An acidic surface interrupted by hydrophobic side chains poses a double problem: a binder must cover the nonpolar groups while leaving the neighboring carboxylates either water or a polar partner. Here that surface belonged to a Trm112 family protein from the TACK group, and the binder was a 118-residue nanobody. All structures and binding outcomes were computed, and none came from an assay.

Target sequence: MKRNMVEILACPMDKHHPLELFECGSDGDKVLEGALYCTECSRFYPIIDEIPVMLPDELRDKEEEMEFLKKNRESLPEKVTGSASPWHL

Starting nanobody: QGQLVESGGGLVQPGGSLRLSCADAGDSRKRSPMAWYRQAPGKERELVARIGHFGSTKYADFVKGRFTISRDNAKSTLYLQMNSLKPEDTAMYYCARERLGIFIIIYWGQGTRVTVSA

Here is the predicted structure of the unmutated complex.
């Protein structure tokens, strides 16, 4: 995901903008791995392999996203890893 | 567009073992979610096992404890170790690549046949 895409992204659940961006791994202007966070509904959306996973909960893979959170615990704020919707550590 | 090539199928006696391989020659991103499916004659394709981008695994209830999915990212190869094979495991086995973040199959391999009989 190009970093400047955060300027146009909105939460798919409540249309809130802007989302907060947390980078776990980047290459130049591209975020390879990270999280988007909605301050209105406290949802997070992982960025995996340059792709923001901005989908309804039923189309998301909980076990994979739990592994994502474990991997990136030290790079992500507690509000993402410890308290966010739809799941957290 | 990628190509998935399965191998390692064959004829085996009940209680035997096989290791299926799936070469993913066309995948420029080695970490795509992947799965094994099977199709017995007259039945629909059914999930056998899935492995995610971060390595999490899921198994269908009928194979739990007997089969193991794994991936060698250096070789771009997906494996299915099948132990304690039963006649009801007789099927065509397909590997599949999924779209990241959703459970949609992007494409299938050609299949490899597993026959379990005395």
């Amino acid at each position: 995901m190009k970093r400047n895409m955060v300027e146009i992204l909105a939460c798919p659940m409540d249309k809130h903008h802007p989302l907060e961006l947390f980078e776990c791994g980047s290459d130049g202007d591209k975020v390879l791995e990270g999280a988007l966070y909605c301050t209105e509904c406290s949802r997070f959306y992982p960025i995996i392999d340059e792709i923001p996973v901005m989908l309804p909960d039923e189309l998301r893979d909980k076990e994979e996203e739990m592994e994502f959170l474990k991997k990136n615990r030290e790079s992500l704020p507690e509000k993402v890893t410890g308290s966010a919707s739809p799941w957290h550590l | 567009q990628g190509q998935l090539v399965e191998s390692g199928g064959g004829l085996v006696q009940p209680g035997g073992s096989l290791r299926l391989s799936c070469a993913d020659a066309g995948d420029s991103r080695k970490r795509s979610p992947m799965a094994w499916y099977r199709q017995a004659p007259g039945k629909e394709r059914e999930l056998v096992a899935r492995i995610g981008h971060f390595g999490s695994t899921k198994y269908a209830d009928f194979v739990k404890g007997r089969f193991t999915i794994s991936r060698d990212n250096a070789k771009s190869t997906l494996y299915l170790q099948m132990n304690s094979l039963k006649p009801e495991d007789t099927a065509m086995y397909y590997c599949a690549r999924e779209r990241l973040g959703i459970f949609i199959i992007i494409y299938w391999g050609q299949g490899t046949r597993v026959t379990v009989s005395a």

Residues were numbered sequentially along each chain, not by an antibody scheme. In the starting model, binder CDR2 residues H53, F54 and S56 converged on target E64, in a helix beside the loop carrying target I48 and D49, while CDR3 met target L55 and D61. Each design was made by editing the reference, the best binder so far, and was compared with it.

The predicted grip of the S56H+G101V variant on the target loosened. Binder S56 had hydrogen-bonded to target E64, and binder G101 had grazed target V53, L55 and L59. Both replacements added bulk, but the variant could not be placed reliably, so crowding remained an inference.

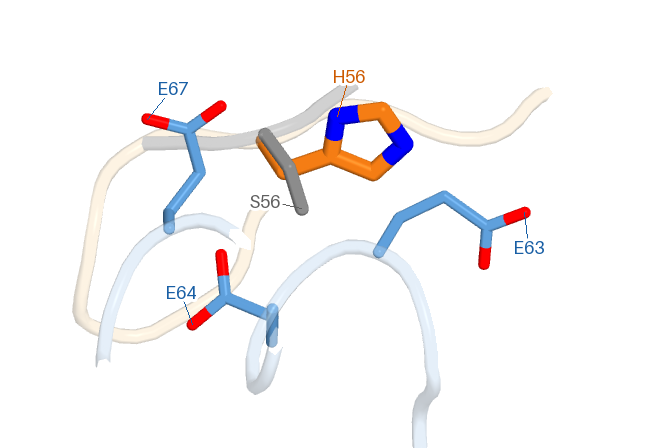
Binder edit S56H near target E63, E64 and E67, with the old side chain in gray, the new one in orange and target residues in blue. Throughout, dashed lines are the polar contacts of just the one model drawn; the description keeps to bonds found in a majority of the models.

With G52Y+S56R, the binder was predicted to hold the target less firmly. Two small binder residues beside target E64 became large ones, and no dependable binding mode emerged. Arginine might have complemented the acidic helix, but there may have been too little room for it or for the tyrosine.

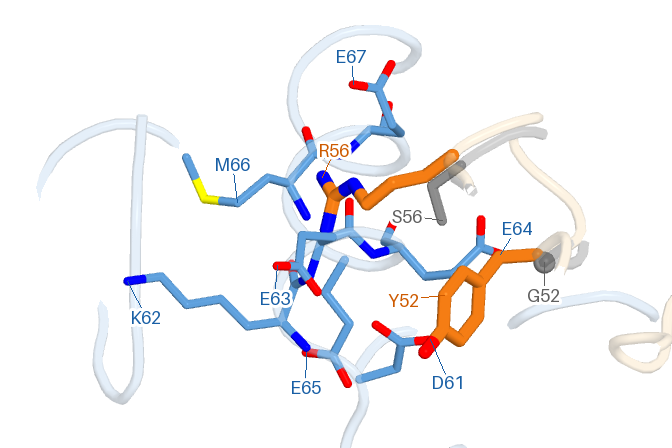
S56R and G52Y laid onto the reference pose, beside target D61 through E67.

With G52K+F54M+G101R, the computed affinity fell. The ring of binder F54 had rested against target E33, I48, E64, E67, F68 and K71. The variant's placement was uncertain, and two added positive charges apparently did not offset losing this ring and both glycines.

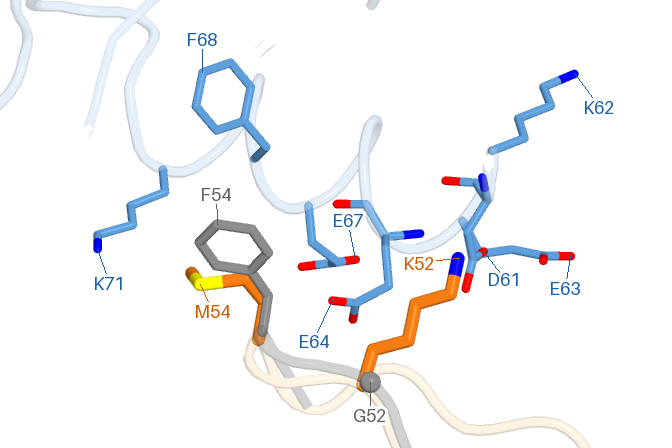
F54M and G52K laid onto the reference pose, near target E64, E67, F68 and K71.

Computationally, the binder carrying H53N bound less favorably than the reference. Binder H53 had lain against target I48 and D49 while its backbone hydrogen-bonded to target E64. Asparagine kept polarity but gave no well-defined complex, suggesting that the shape of the imidazole ring mattered.

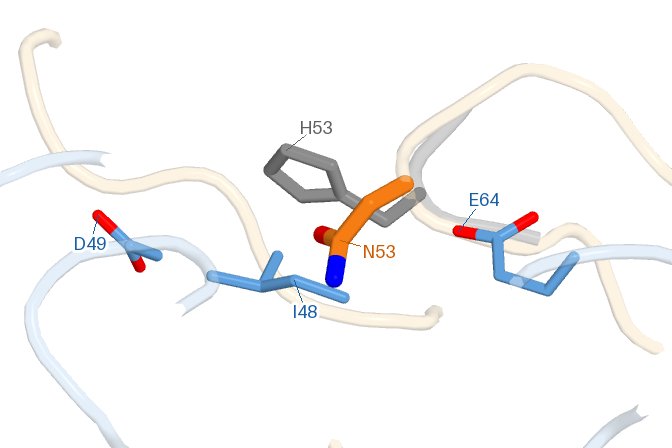
H53N with target I48, D49 and E64.

The modelled grip of the F54H+S56N+I102W variant loosened. The edits put a smaller, more polar ring by target I48 and F68, an amide in place of the hydroxyl by target E64, and a bulky indole by target L55. Without a trustworthy structure, the loss could not be assigned among them.

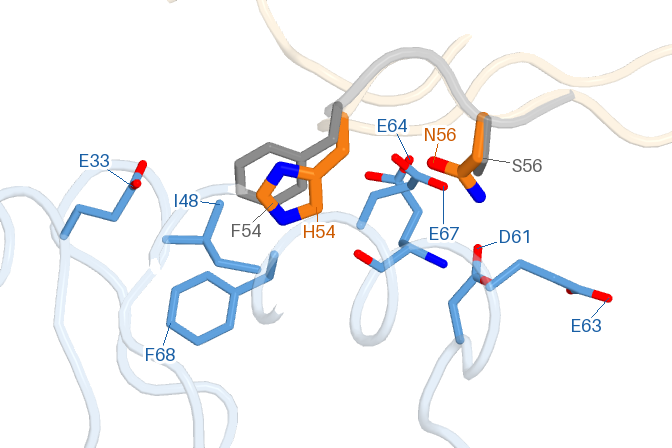
F54H and S56N laid onto the reference pose, near target E33, I48, E64 and F68.

With F54Y, the binder was predicted to hold the target more firmly. Binder Y54 kept the packing of phenylalanine and its backbone hydrogen bond to target E64, and added a hydrogen bond to E33 on a target strand. The hydroxyl probably helped by giving that carboxylate a partner without displacing the ring. This design became the reference.

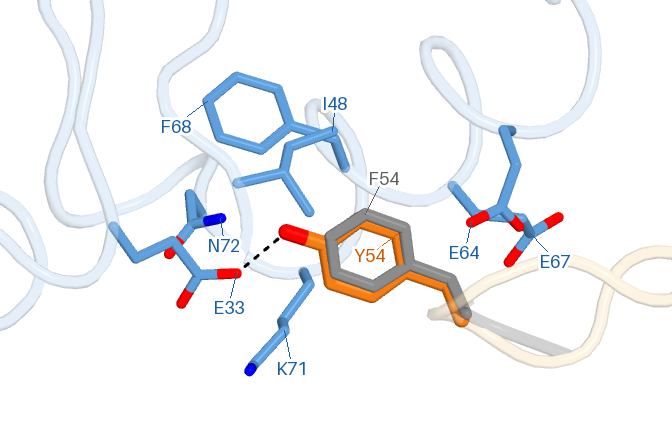
F54Y among target E33, I48, E64, E67, F68 and K71.

With H53S, the predicted affinity fell sharply, and the binder could no longer be positioned with confidence. Serine was probably too short to cover target I48 and D49 as the histidine had.

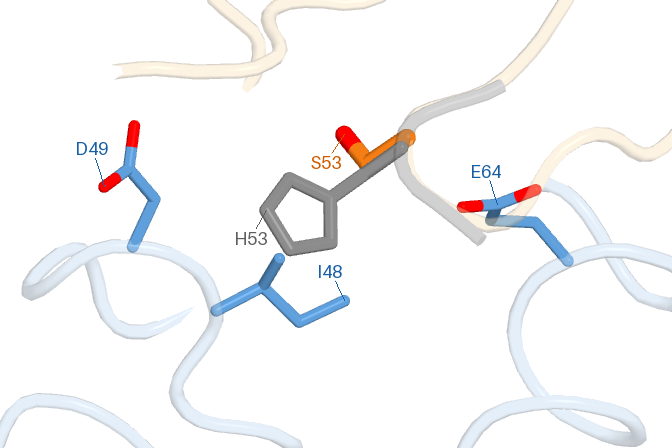
H53S beside target I48, D49 and E64.

Computationally, the G52S+Y54F variant bound far less favorably than the reference and lacked a credible docked structure. Restoring phenylalanine removed the hydroxyl that had bonded to target E33. Because the loss exceeded the earlier gain from tyrosine, G52S probably contributed too, perhaps by crowding target E64.

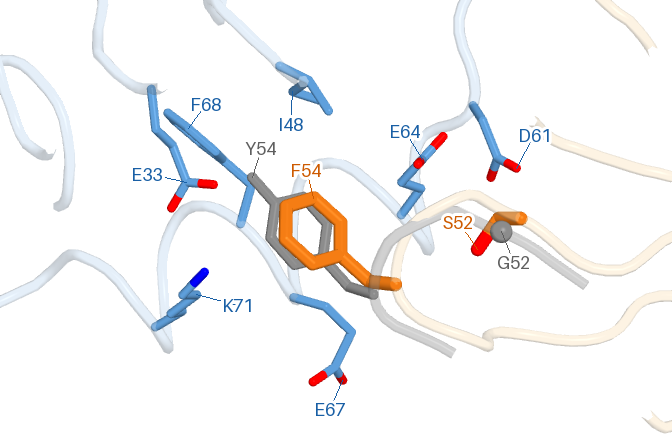
Y54F and G52S with target E33, I48, D61, E64 and F68.

The predicted grip of the H53N+Y54Q variant loosened greatly. Two adjacent binder rings, which had spanned the surface from target I48 and D49 to the helix, became amides. The new geometry was unresolved, but hydrogen-bonding groups alone seemed a poor substitute for flat ring surfaces.

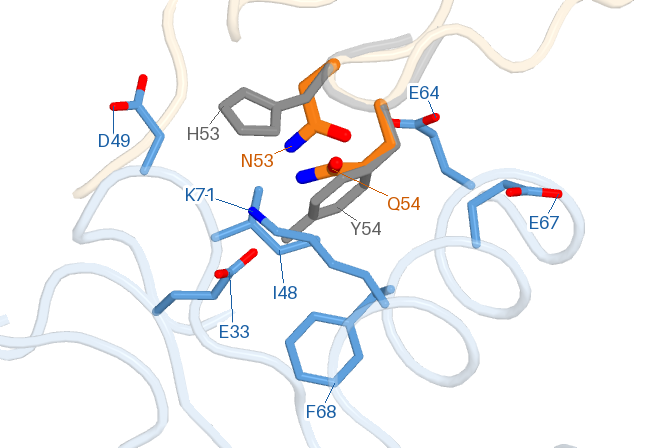
Y54Q and H53N laid onto the reference pose, near target E33, I48, D49, E64 and F68.

With Y54P, the binder was expected to hold the target far less firmly, and no reliable complex was obtained. Proline lacked both the aromatic ring and the hydroxyl that had reached target E33. It also had no backbone NH, the likely donor in this position's hydrogen bond to target E64.

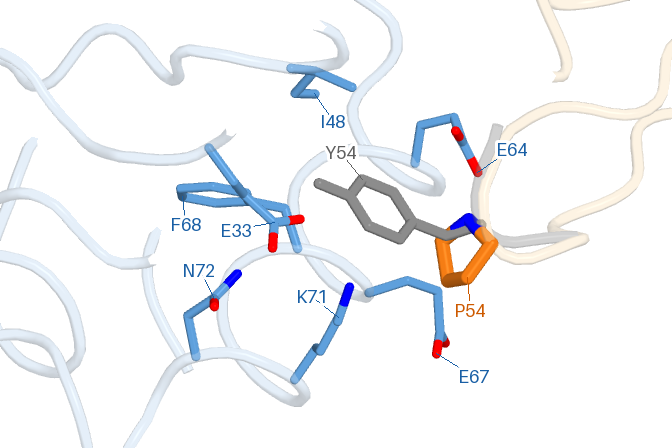
Y54P laid onto the reference pose, among target E33, I48, E64, E67 and F68.

With S32P+G52S+H53R, the computed affinity fell steeply, leaving the binding mode undetermined. Binder S32 had made no steady contact, whereas binder G52 and H53 had adjoined target E64. Arginine might have paired with target D49, but any such benefit was apparently outweighed by losing the histidine or altering the loops.

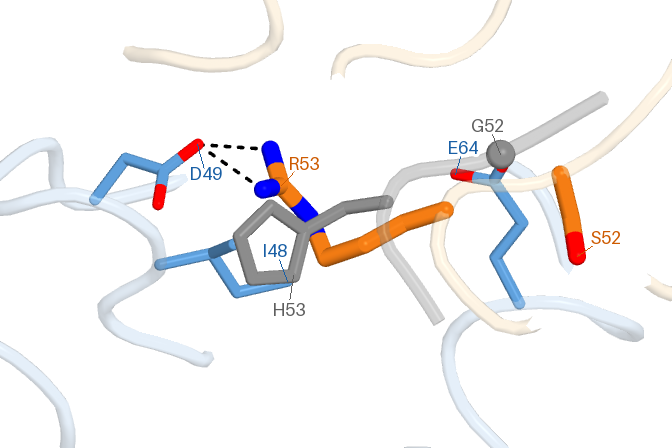
H53R and G52S near target I48, D49 and E64.

Computationally, the binder carrying I104D bound less favorably than the reference. Binder I104 had only brushed target L55, and aspartate made no persistent contact. So small a change in contacts explained little, although an added negative charge may have been unwelcome near this acidic site.

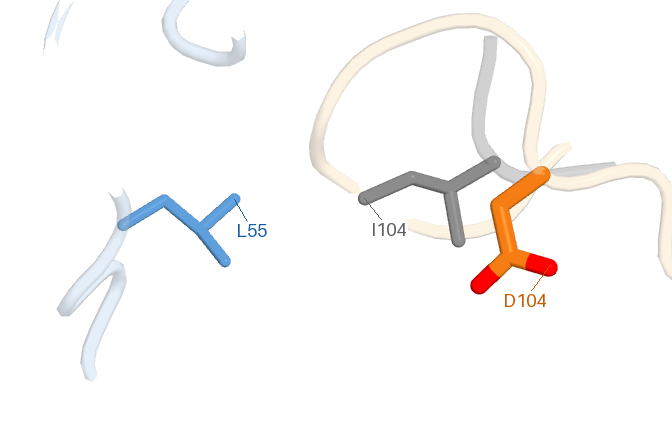
I104D with target L55.

The modelled grip of the R29N+G52N variant loosened markedly, and its orientation on the target was uncertain. Binder R29 had formed salt bridges with target D49 and E50 at the start but only skimmed D49 in the current reference. Either the lost positive charge or the new side chain beside target E64 could have been responsible.

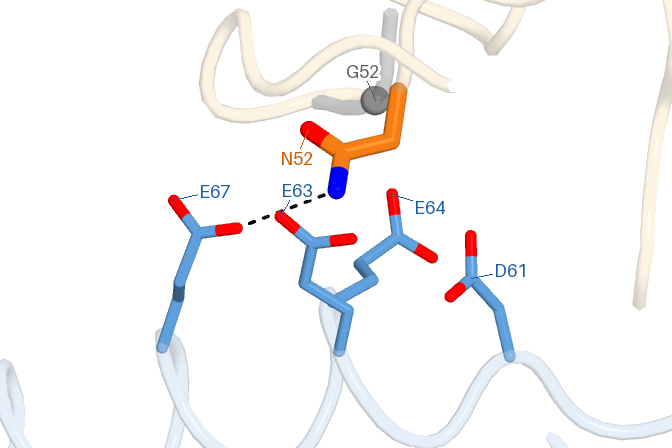
G52N near target D61, E63, E64 and E67.

With H53P, the binder was predicted to hold the target much less firmly and found no convincing placement. Proline removed the imidazole that had covered target I48 and D49, and probably also prevented the backbone hydrogen bond to target E64.

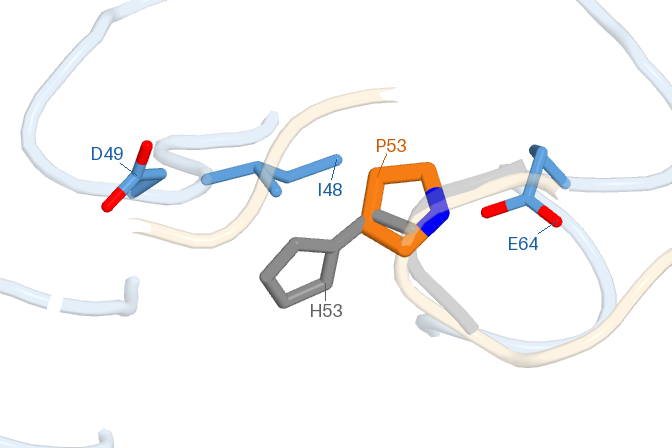
H53P beside target I48, D49 and E64.

With I102L, the predicted affinity fell. In the reference, binder I102 had touched target L59 and D61 and made a backbone-to-backbone hydrogen bond with L59. Leucine lost these contacts and rested on target L55 instead, suggesting that even a change in side-chain branching could shift CDR3.

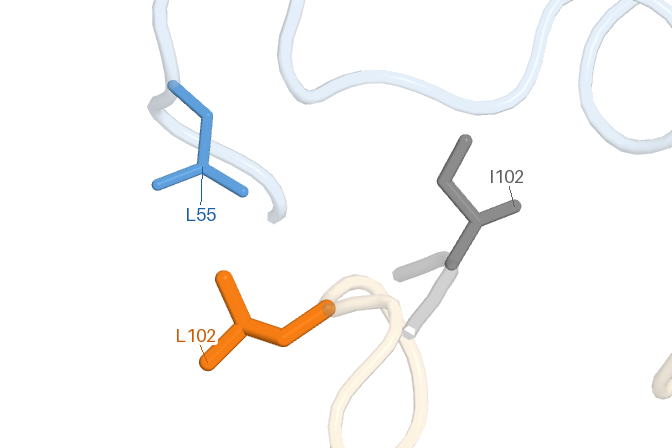
I102L beside target L55, with the reference binder laid onto the variant's pose.

Computationally, the binder carrying S56T+L100A+I102F bound more favorably than the reference. Binder T56 kept serine's contact with target E63 and its hydrogen bonds to target E64, consistent with its retained hydroxyl. Binder A100 gave up leucine's packing against target I48 and I51, while binder F102 engaged target I51 and L55 in place of L59 and D61. Binder Y54 also lost its packing against target E33. Redistributed hydrophobic contact may have outweighed these losses, but no edit was isolated. All three were carried forward.

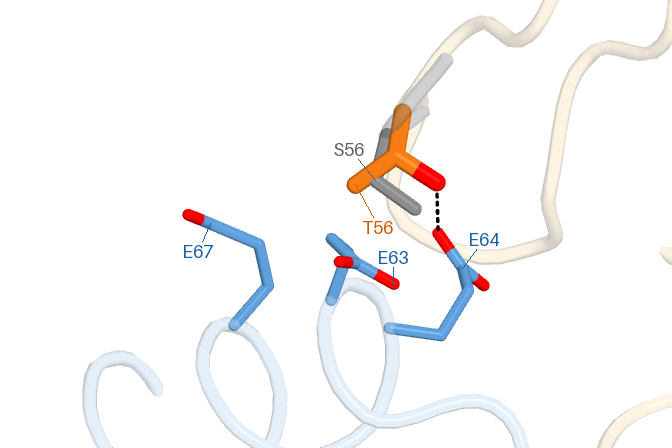
S56T with target E63, E64 and E67.

The predicted grip of the F102I+F103Y variant tightened. The restored binder I102 kept contact with target I51 and L55 and added target V53. Binder Y103 stayed against target D61 and gained a hydrogen bond to it, and binder K58 now also packed against that aspartate. Either the aliphatic fit or the new hydroxyl could have accounted for the gain, and both edits were kept.

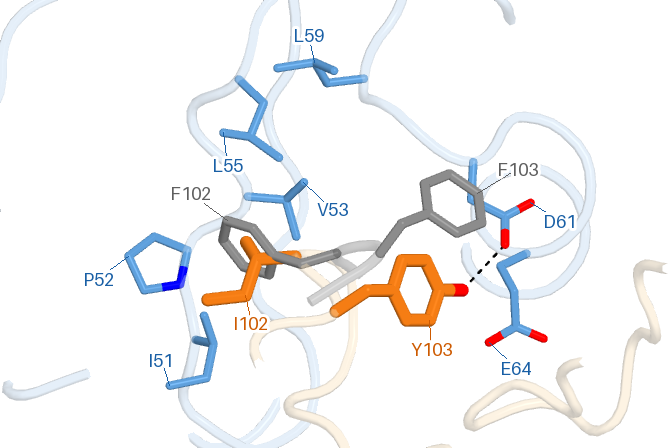
F102I and F103Y with target I51, V53, L55, L59 and D61.

This design ranked highest in the series. It differed from the start by F54Y+S56T+L100A+F103Y, was predicted to bind far better, and had a confidently modelled interface.

Final nanobody: QGQLVESGGGLVQPGGSLRLSCADAGDSRKRSPMAWYRQAPGKERELVARIGHYGTTKYADFVKGRFTISRDNAKSTLYLQMNSLKPEDTAMYYCARERAGIYIIIYWGQGTRVTVSA

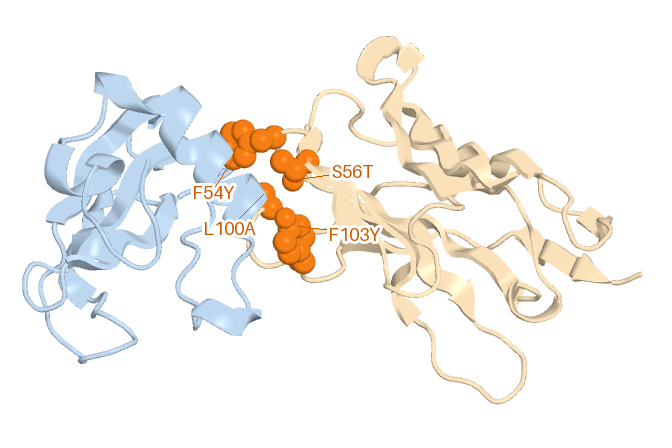
The whole final complex, with the target in pale blue, the binder in pale orange and the side chains that differ from the start as orange spheres.

Overall, the predictions favored a CDR2 that surrounded target E64 with hydrogen bonds, supplied in the final model by the backbone of binder residues 53 to 56 and the side chain of T56. Binder position 53 was best served by histidine against target I48 and D49, and position 54 by tyrosine, with its ring against target I48 and F68 and its hydroxyl on target E33. Position 56 suited a small hydroxyl-bearing residue. At target D61, the favored arrangement combined a salt bridge from binder K58 with packing and a hydrogen bond from binder Y103. The hydrophobic patch of target I51, V53 and L55 was matched by isoleucine at binder position 102, with alanine sufficient at 100.

The predictions disfavored proline at binder positions 53 and 54, loss of either ring there, leucine at 102 and aspartate at 104. Designs that replaced binder G52 or G101, or put histidine, arginine or asparagine at 56, also ranked lower, although these edits were only tested in combination. The same held for added lysine or arginine, despite the acidity of the site. The favored binder instead covered the nonpolar patches closely and met the carboxylates largely with backbone groups and hydroxyls.